The target is PTS glucose transporter subunit IIA from Actinomycetota: MKSPLSGTVVPLEEVADEVFSERVMGDGVAVRPTGGKVLAPASGTIEKLFPGGHGVVIETPEGLQILVHVGLDTVQLKGDGFEVHAAEGETVGEGRLLVTVDLDRMAEFEVDLVSPVVVISGHRVEAIASGDVAAGDDLFEVR

The starting design is a helical minibinder of 65 residues: MSEKEYLRVRKETIKYLRIGMQSKNPKIREIGKQLGFALFSQDAYKAARKAKKLIKEQQALLAAQ

Predicted structure:
Amino acid sequence: MKSPLSGTVVPLEEVADEVFSERVMGDGVAVRPTGGKVLAPASGTIEKLFPGGHGVVIETPEGLQILVHVGLDTVQLKGDGFEVHAAEGETVGEGRLLVTVDLDRMAEFEVDLVSPVVVISGHRVEAIASGDVAAGDDLFEVR
Amino acid sequence: MSEKEYLRVRKETIKYLRIGMQSKNPKIREIGKQLGFALFSQDAYKAARKAKKLIKEQQALLAAQ
């Protein structure tokens, strides 16, 4: 499974939101972004695209469901600093640009941009990457 | 809705989200997923109302197991 973001890998346990840090939504990792492009982590269908662009769920043909949530509490920004390039129900290929995030604008809001990448379909995750990743690099395997 | 009531609903939502996401019953799991999406929704009042309805639906399914 490919990283949707360029940045630094952060273990879920270190995310300052219990929904992610306790794996309530599922297993995965987080990425603290250094770039503003959010790419499709796998080929599939956009099952959910939250208004404002702060989160997306991709479902693969095999039934794997991946949530990419950009930052913490970023729903409160109501789309400010996000540009959406895809739609719910759309079929996309791996690496497709889904959302652009204005990182300078985000710094003005002082939000925590740590961005969970979690499998919400009940599968286990084995982390491959640690430290820095580029968008499109291998991030973790799904078991 | 008061702040105290909102926090209570949020806490209950996380409880049933956890139950749903761990369930092997696909209907219960789907409600768990929708509870998670409610937490990420822009309108806190609308999200709390949706969560209360979803929690009731999940409770009914759990009781039928």
């Amino acid at each position: 499974m490919k990283s949707p973001l360029s940045g630094t890998v952060v273990p879920l346990e270190e995310v300052a939101d219990e929904v992610f840090s306790e794996r309530v939504m599922g297993d995965g990792v987080a990425v603290r972004p250094t770039g503003g492009k959010v790419l499709a982590p796998a080929s599939g269908t956009i099952e959910k695209l939250f208004p404002g662009g702060h989160g997306v769920v991709i479902e693969t043909p095999e039934g794997l469901q991946i949530l990419v949530h950009v930052g913490l509490d970023t729903v409160q920004l109501k789309g400010d600093g996000f540009e959406v390039h895809a739609a719910e129900g759309e079929t996309v290929g791996e690496g497709r640009l889904l959302v652009t995030v204005d990182l300078d604008r985000m710094a003005e809001f002082e939000v925590d941009l740590v961005s969970p990448v979690v499998v919400i379909s009940g599968h286990r995750v084995e982390a491959i990457a640690s430290g820095d990743v580029a968008a499109g690099d291998d991030l973790f395997e799904v078991r | 809705m008061s702040e105290k009531e909102y926090l209570r609903v949020r806490k209950e939502t996380i409880k049933y989200l956890r139950i749903g996401m761990q369930s092997k019953n696909p209907k219960i799991r789907e409600i768990g997923k929708q509870l998670g999406f409610a937490l990420f929704s822009q309108d806190a009042y609308k999200a709390a109302r949706k969560a209360k309805k979803l929690i009731k639906e999940q409770q009914a399914l759990l009781a039928a197991q």

The site on the target centers on a hydrophobic patch of Val19, Phe20, Val24, Met25, Phe50, Val57, Leu67 and Ile120, with His54 and His69 alongside. The target's Asp17, Glu18, Glu22 and Glu47 add negative charge, and its Lys48 and Lys78 add positive charge. Every structure here is modeled and every verdict on binding is computed from the modeled interface, with nothing measured. Each candidate makes replacements in the working design, the best binder so far.

The model says I14K+K33R leaves binding about where it is. The binder's Ile14 rests against target Glu18 and Val19, whereas Lys14 only grazes Glu18. At binder position 33, arginine keeps the salt bridge to target Glu47 and trades contact with Ile120 for packing and a hydrogen bond with Gln65. A loss and a gain may be canceling, and neither replacement is kept.

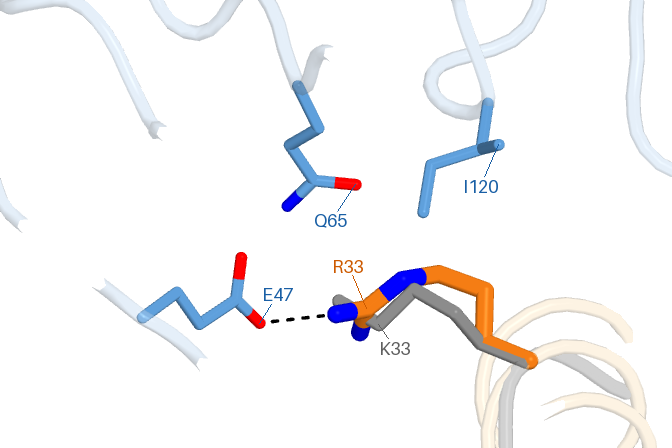
K33R is shown with target Glu47, Gln65 and Ile120, with the old side chain in gray, the new one in orange and the target's residues in blue. Only one of the repeated predictions is pictured each time, with dashes for its possible hydrogen bonds; a bond that most other predictions lack is treated as absent in the text.

Should the binder carry R29A+K33F, its affinity is expected to fall. Alanine cannot make the hydrogen bond that binder Arg29 gives to the backbone of target Ile120. Binder Phe33 still lies against Ile120 but has no charge to pair with target Glu47, and binder Phe37 loses contact with target Val57 and Ile120. The polar links may help seat the second helix, though their separate worth is unclear.

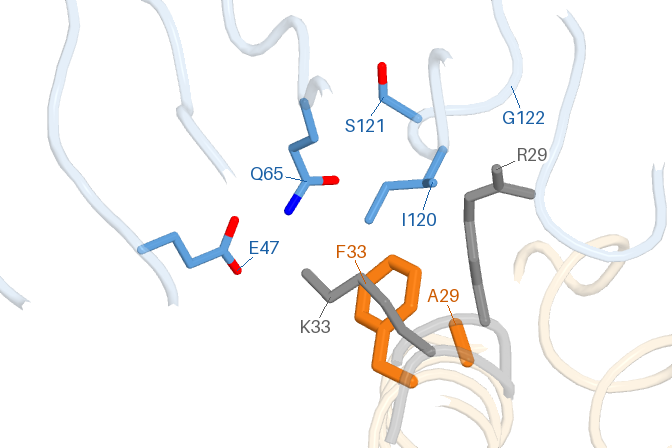
R29A+K33F is shown with target Glu47, Gln65, Ile120, Ser121 and Gly122.

For M21H+F40T, the predicted effect on binding is strongly unfavorable. In the working design, Met21 touches target Ile120, and Phe40 sits among target Val19, Phe20, Met25, Phe50 and His69. The candidate cannot be placed reliably on the target, so it has no new contacts to read. Exchanging two hydrophobic side chains for more polar ones plausibly removes too much of the interface's core.

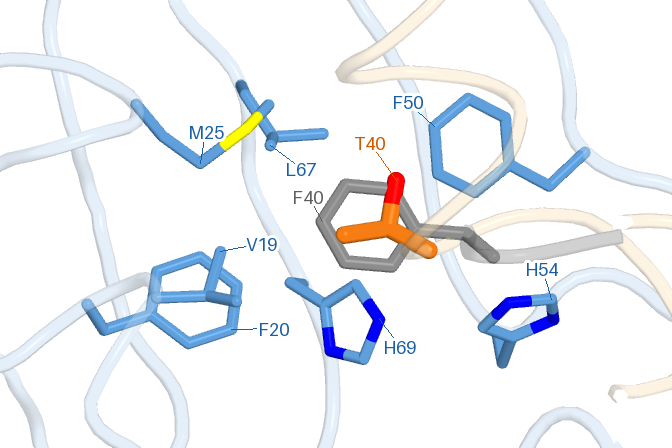
F40T is shown with target Val19, Phe20, Met25, Phe50, His54, Leu67 and His69.

The computed affinity with K27E roughly equals that of the working design. Binder position 27, in the second helix, makes no lasting contact with the target as either lysine or glutamate, which is probably why reversing its charge matters so little. Lys27 stays.

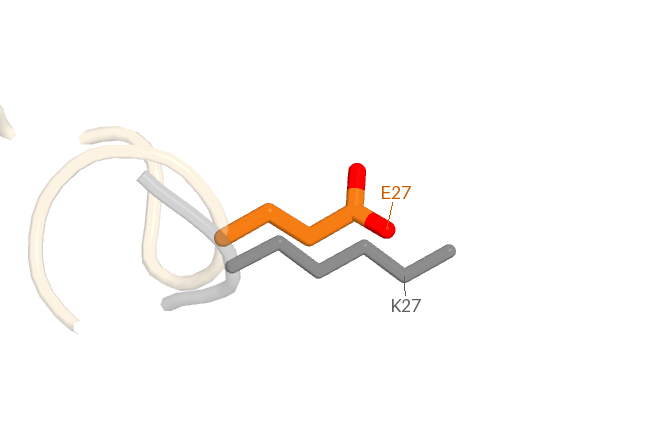
K27E is shown with no target residue near enough to draw.

As for R18Y+F37P, the binder is predicted to end up binding far worse. Its Arg18 pairs with target Glu22 and leans on Val24, while its Phe37 covers target Lys48, Phe50, Val57 and Ile120. No dependable bound arrangement emerges after the change. Tyrosine cannot form the salt bridge, and proline both removes the aromatic ring and tends to break a helix, so either could be responsible.

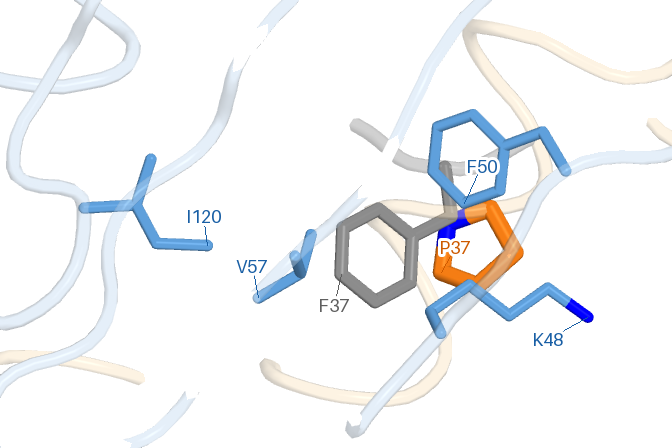
F37P is shown with target Lys48, Phe50, Val57 and Ile120.

The prediction classes M21Y+F40I as affinity-reducing. Binder Tyr21 gives up methionine's contact with target Ile120 and only brushes Val24 and Gly26. Binder Ile40 keeps target Phe50, His69 and the backbone hydrogen bond to His54, and adds Leu67, but no longer reaches Val19, Phe20 or Met25. The binder's Ile14 and Leu17 also lose target Val19 and Met25, respectively, which suggests a looser fit along the first helix.

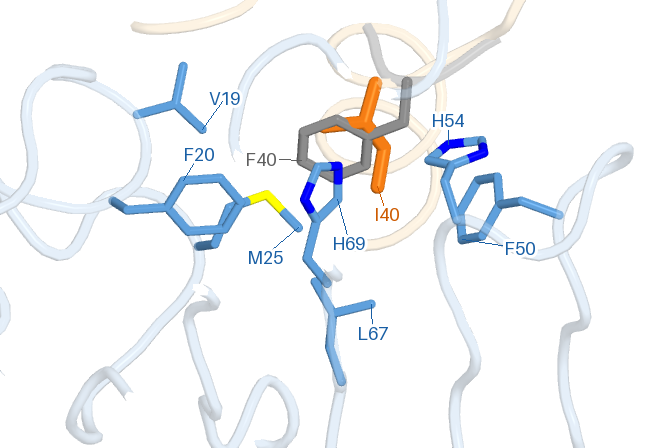
F40I is shown with target Val19, Phe20, Met25, Phe50, His54, Leu67 and His69.

According to the model, R29M leaves the interface about as strong as before. The hydrogen bond from binder Arg29 to the backbone of target Ile120 gives way to methionine packing against target Ser121, and binder Gln42 picks up target Lys78. That hydrogen bond therefore looks replaceable, but with no clear gain the working design keeps Arg29.

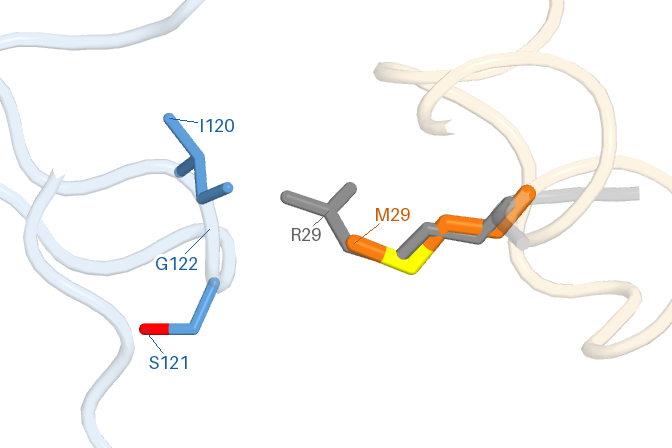
R29M is shown with target Ile120, Ser121 and Gly122.

If the binder takes on S41W, its predicted affinity drops. Binder Ser41 scarcely reaches target Val75, while tryptophan lies against target Phe50 and Pro51. The added contacts do not explain the loss, although so large a ring may be awkward to accommodate here. The starting sequence remains the working design.

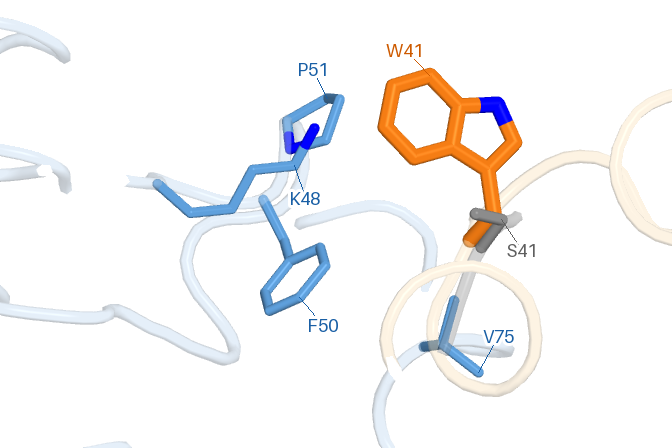
S41W is shown with target Lys48, Phe50, Pro51 and Val75.

The computed effect of F40M on binding is favorable. Like phenylalanine, binder Met40 contacts target Phe20, Met25, Phe50 and His69 and holds the backbone hydrogen bond to His54, but it exchanges Val19 for Leu67. Binder Gln42 also gains contact with target Lys78. A long, flexible, unbranched side chain may follow this hydrophobic surface better than a rigid ring or a shorter branched one. F40M enters the working design.

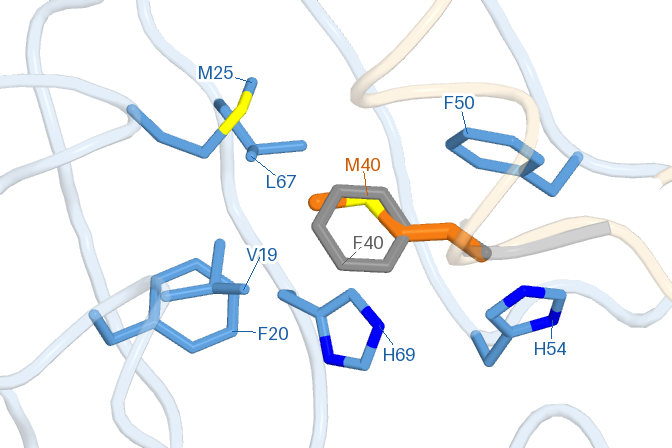
F40M is shown with target Val19, Phe20, Met25, Phe50, His54, Leu67 and His69.

The affinity predicted for I14L+R29E trails that of the new working design. Binder position 14 shifts its packing from target Val19 to Glu18, and binder Glu29 only skims target Ile120, without arginine's hydrogen bond. The salt bridge from binder Lys33 to target Glu47 also goes, as does the contact of binder Gln42 with target Lys78. Extra negative charge may disturb the pairing at Glu47, but the leucine could share the blame.

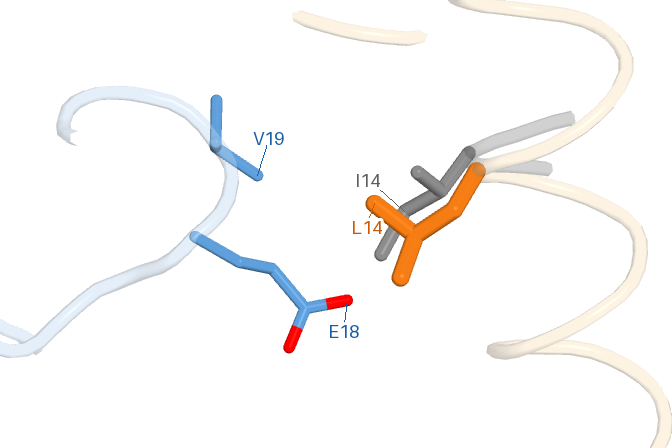
I14L is shown with target Glu18 and Val19.

With E12I+F37Y, the binder is expected to bind about as well as before. Its position 12 has no steady contact with the target in either form. Its Tyr37 covers target Lys48, Phe50, Val57 and Ile120 just as phenylalanine does, suggesting that either ring serves. A salt bridge appears between binder Arg10 and target Asp17 without a clear overall benefit, and the pair is not carried forward.

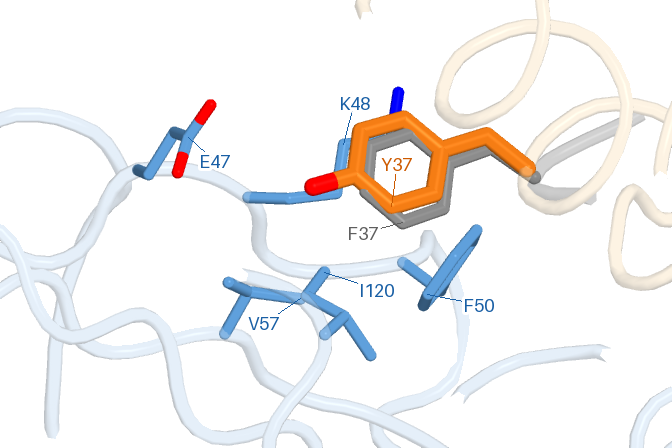
F37Y is shown with target Glu47, Lys48, Phe50, Val57 and Ile120.

F37K+M40V is computed to be strongly affinity-reducing. The binder's Phe37 and Met40 both bear on target Phe50 and between them span much of the hydrophobic patch, and without them the model finds no trustworthy placement. Lysine would bring positive charge near target Lys48, and valine lacks methionine's reach. Both are plausible causes, and this candidate does not separate them.

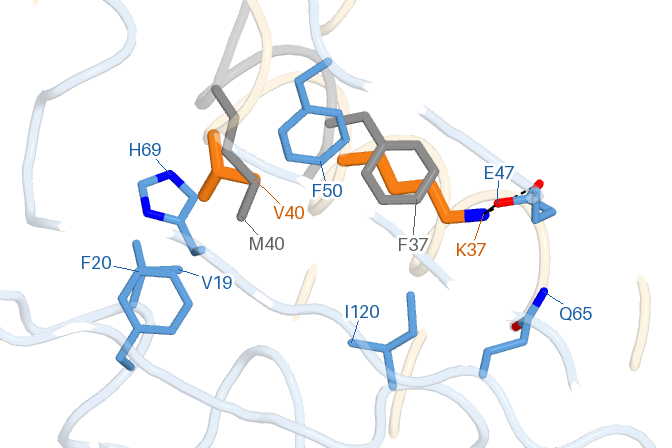
F37K+M40V is shown with target Val19, Phe20, Glu47, Phe50, Gln65, His69 and Ile120.

The model says L17P+L39R greatly weakens the interface. Binder Leu17 sits against target Val24 and Met25, and binder Leu39 just reaches target Val19, but the altered binder's position is too uncertain to assign contacts. Proline may disrupt the first helix, and arginine may put a charge where a nonpolar side chain fits better. The working design still carries only F40M.

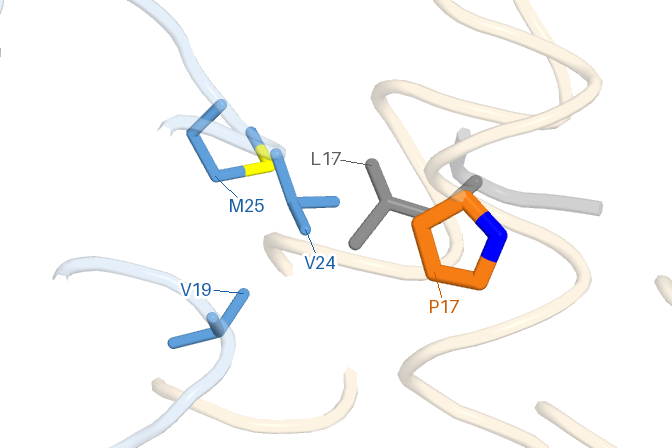
L17P is shown with target Val19, Val24 and Met25.

Should the binder carry L17I+Q42E, its affinity is predicted to rise. Both positions actually lose contact: binder Ile17 keeps target Val24 but not Met25, and binder Glu42 leaves target Lys78 and only grazes Val75. The gains lie elsewhere, as binder Arg10 forms salt bridges with target Asp17 and Glu18, and binder Ile14 reaches target Val24. The first helix may be settling into a better position, though neither replacement can take the credit alone. Both join the working design.

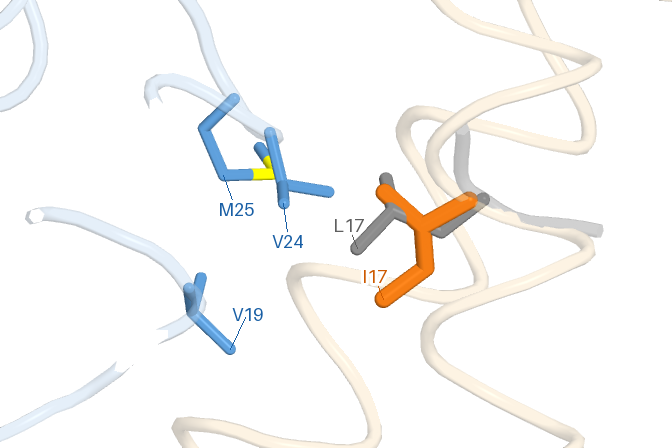
L17I is shown with target Val19, Val24 and Met25.

For I14K on its own, the modeled effect on binding is strongly unfavorable. Binder Lys14 still lies against target Glu18 and Val19 and even forms a salt bridge with Glu18, but it loses Val24, and binder Arg10 loses its bridges to target Asp17 and Glu18. Lysine may compete with Arg10 while supplying poorer hydrophobic packing. That would fit the neutral prediction for I14K+K33R, where there are no Arg10 bridges to lose, although K33R may also compensate there. Ile14 stays.

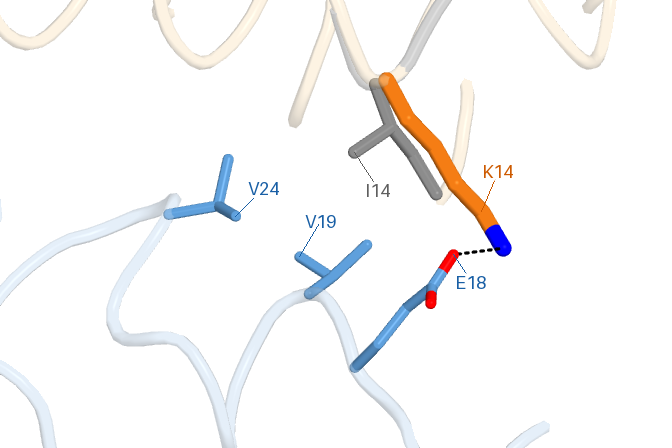
I14K is shown with target Glu18, Val19 and Val24.

The computed affinity with E42L+Y45D exceeds that of the working design. Binder position 42, in a loop, only brushes target Val75 as either glutamate or leucine, and binder position 45, in the third helix, has no lasting target contact before or after. The contacts do not account for the gain, and both replacements are kept.

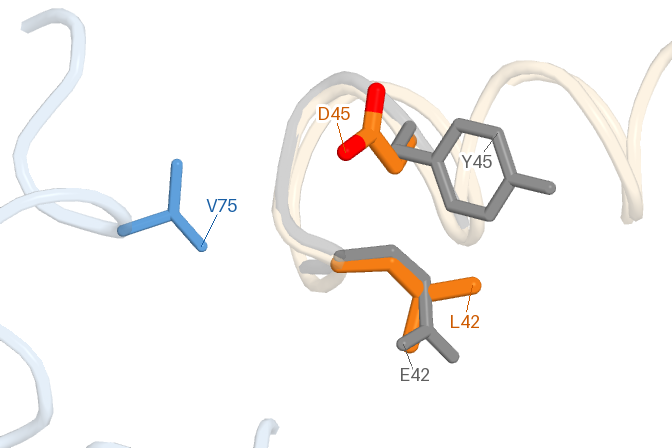
E42L+Y45D is shown with target Val75.

The best design overall carries L17I+F40M+Q42L+Y45D relative to the start and is predicted to bind far better, with a confidently modeled interface: MSEKEYLRVRKETIKYIRIGMQSKNPKIREIGKQLGFALMSLDADKAARKAKKLIKEQQALLAAQ

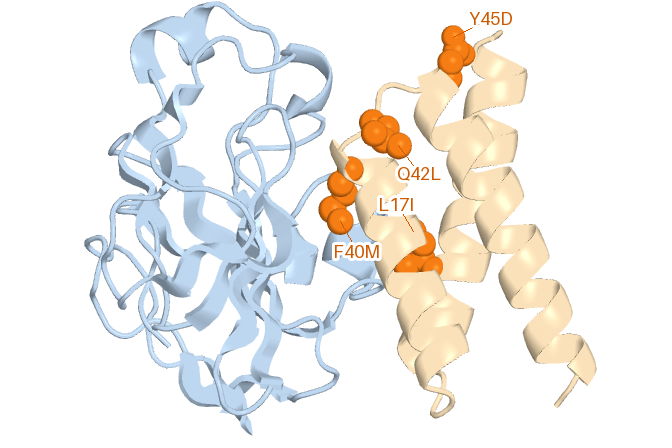
The whole final complex is shown with the target in pale blue, the binder in pale orange and the side chains that differ from the start as orange spheres.

The predictions favor a binder that covers the target's hydrophobic patch with two helices and meets the nearby acids with positive charges. On the binder's second helix, position 40 does best with methionine, which reaches target Phe20, Met25, Phe50, Leu67 and His69 and gives the only gain traced to a single replacement. Binder position 37 suits phenylalanine or tyrosine over target Lys48, Phe50, Val57 and Ile120. Binder position 33 suits lysine or arginine facing target Glu47 and Gln65, while binder position 29 accepts arginine or methionine, and 41 does better as serine than as tryptophan.

On the binder's first helix, the favored arrangement puts Ile14 against target Glu18, Val19 and Val24, Ile17 against target Val24, and Met21 against target Met25 and Ile120. Binder Arg10 pairs with target Asp17 and Glu18, and binder Arg18 with target Glu22. The binder's Leu42 and Asp45 are favored as a pair, for no evident structural reason.

The predictions argue directly against tryptophan at binder position 41, and against lysine at 14 once Arg10 is engaged. On evidence from paired replacements only, they also discourage proline within either contact helix, the beta-branched threonine, valine or isoleucine at 40, lysine at 37, glutamate at 29, and loss of the positive charge at 18 or 33.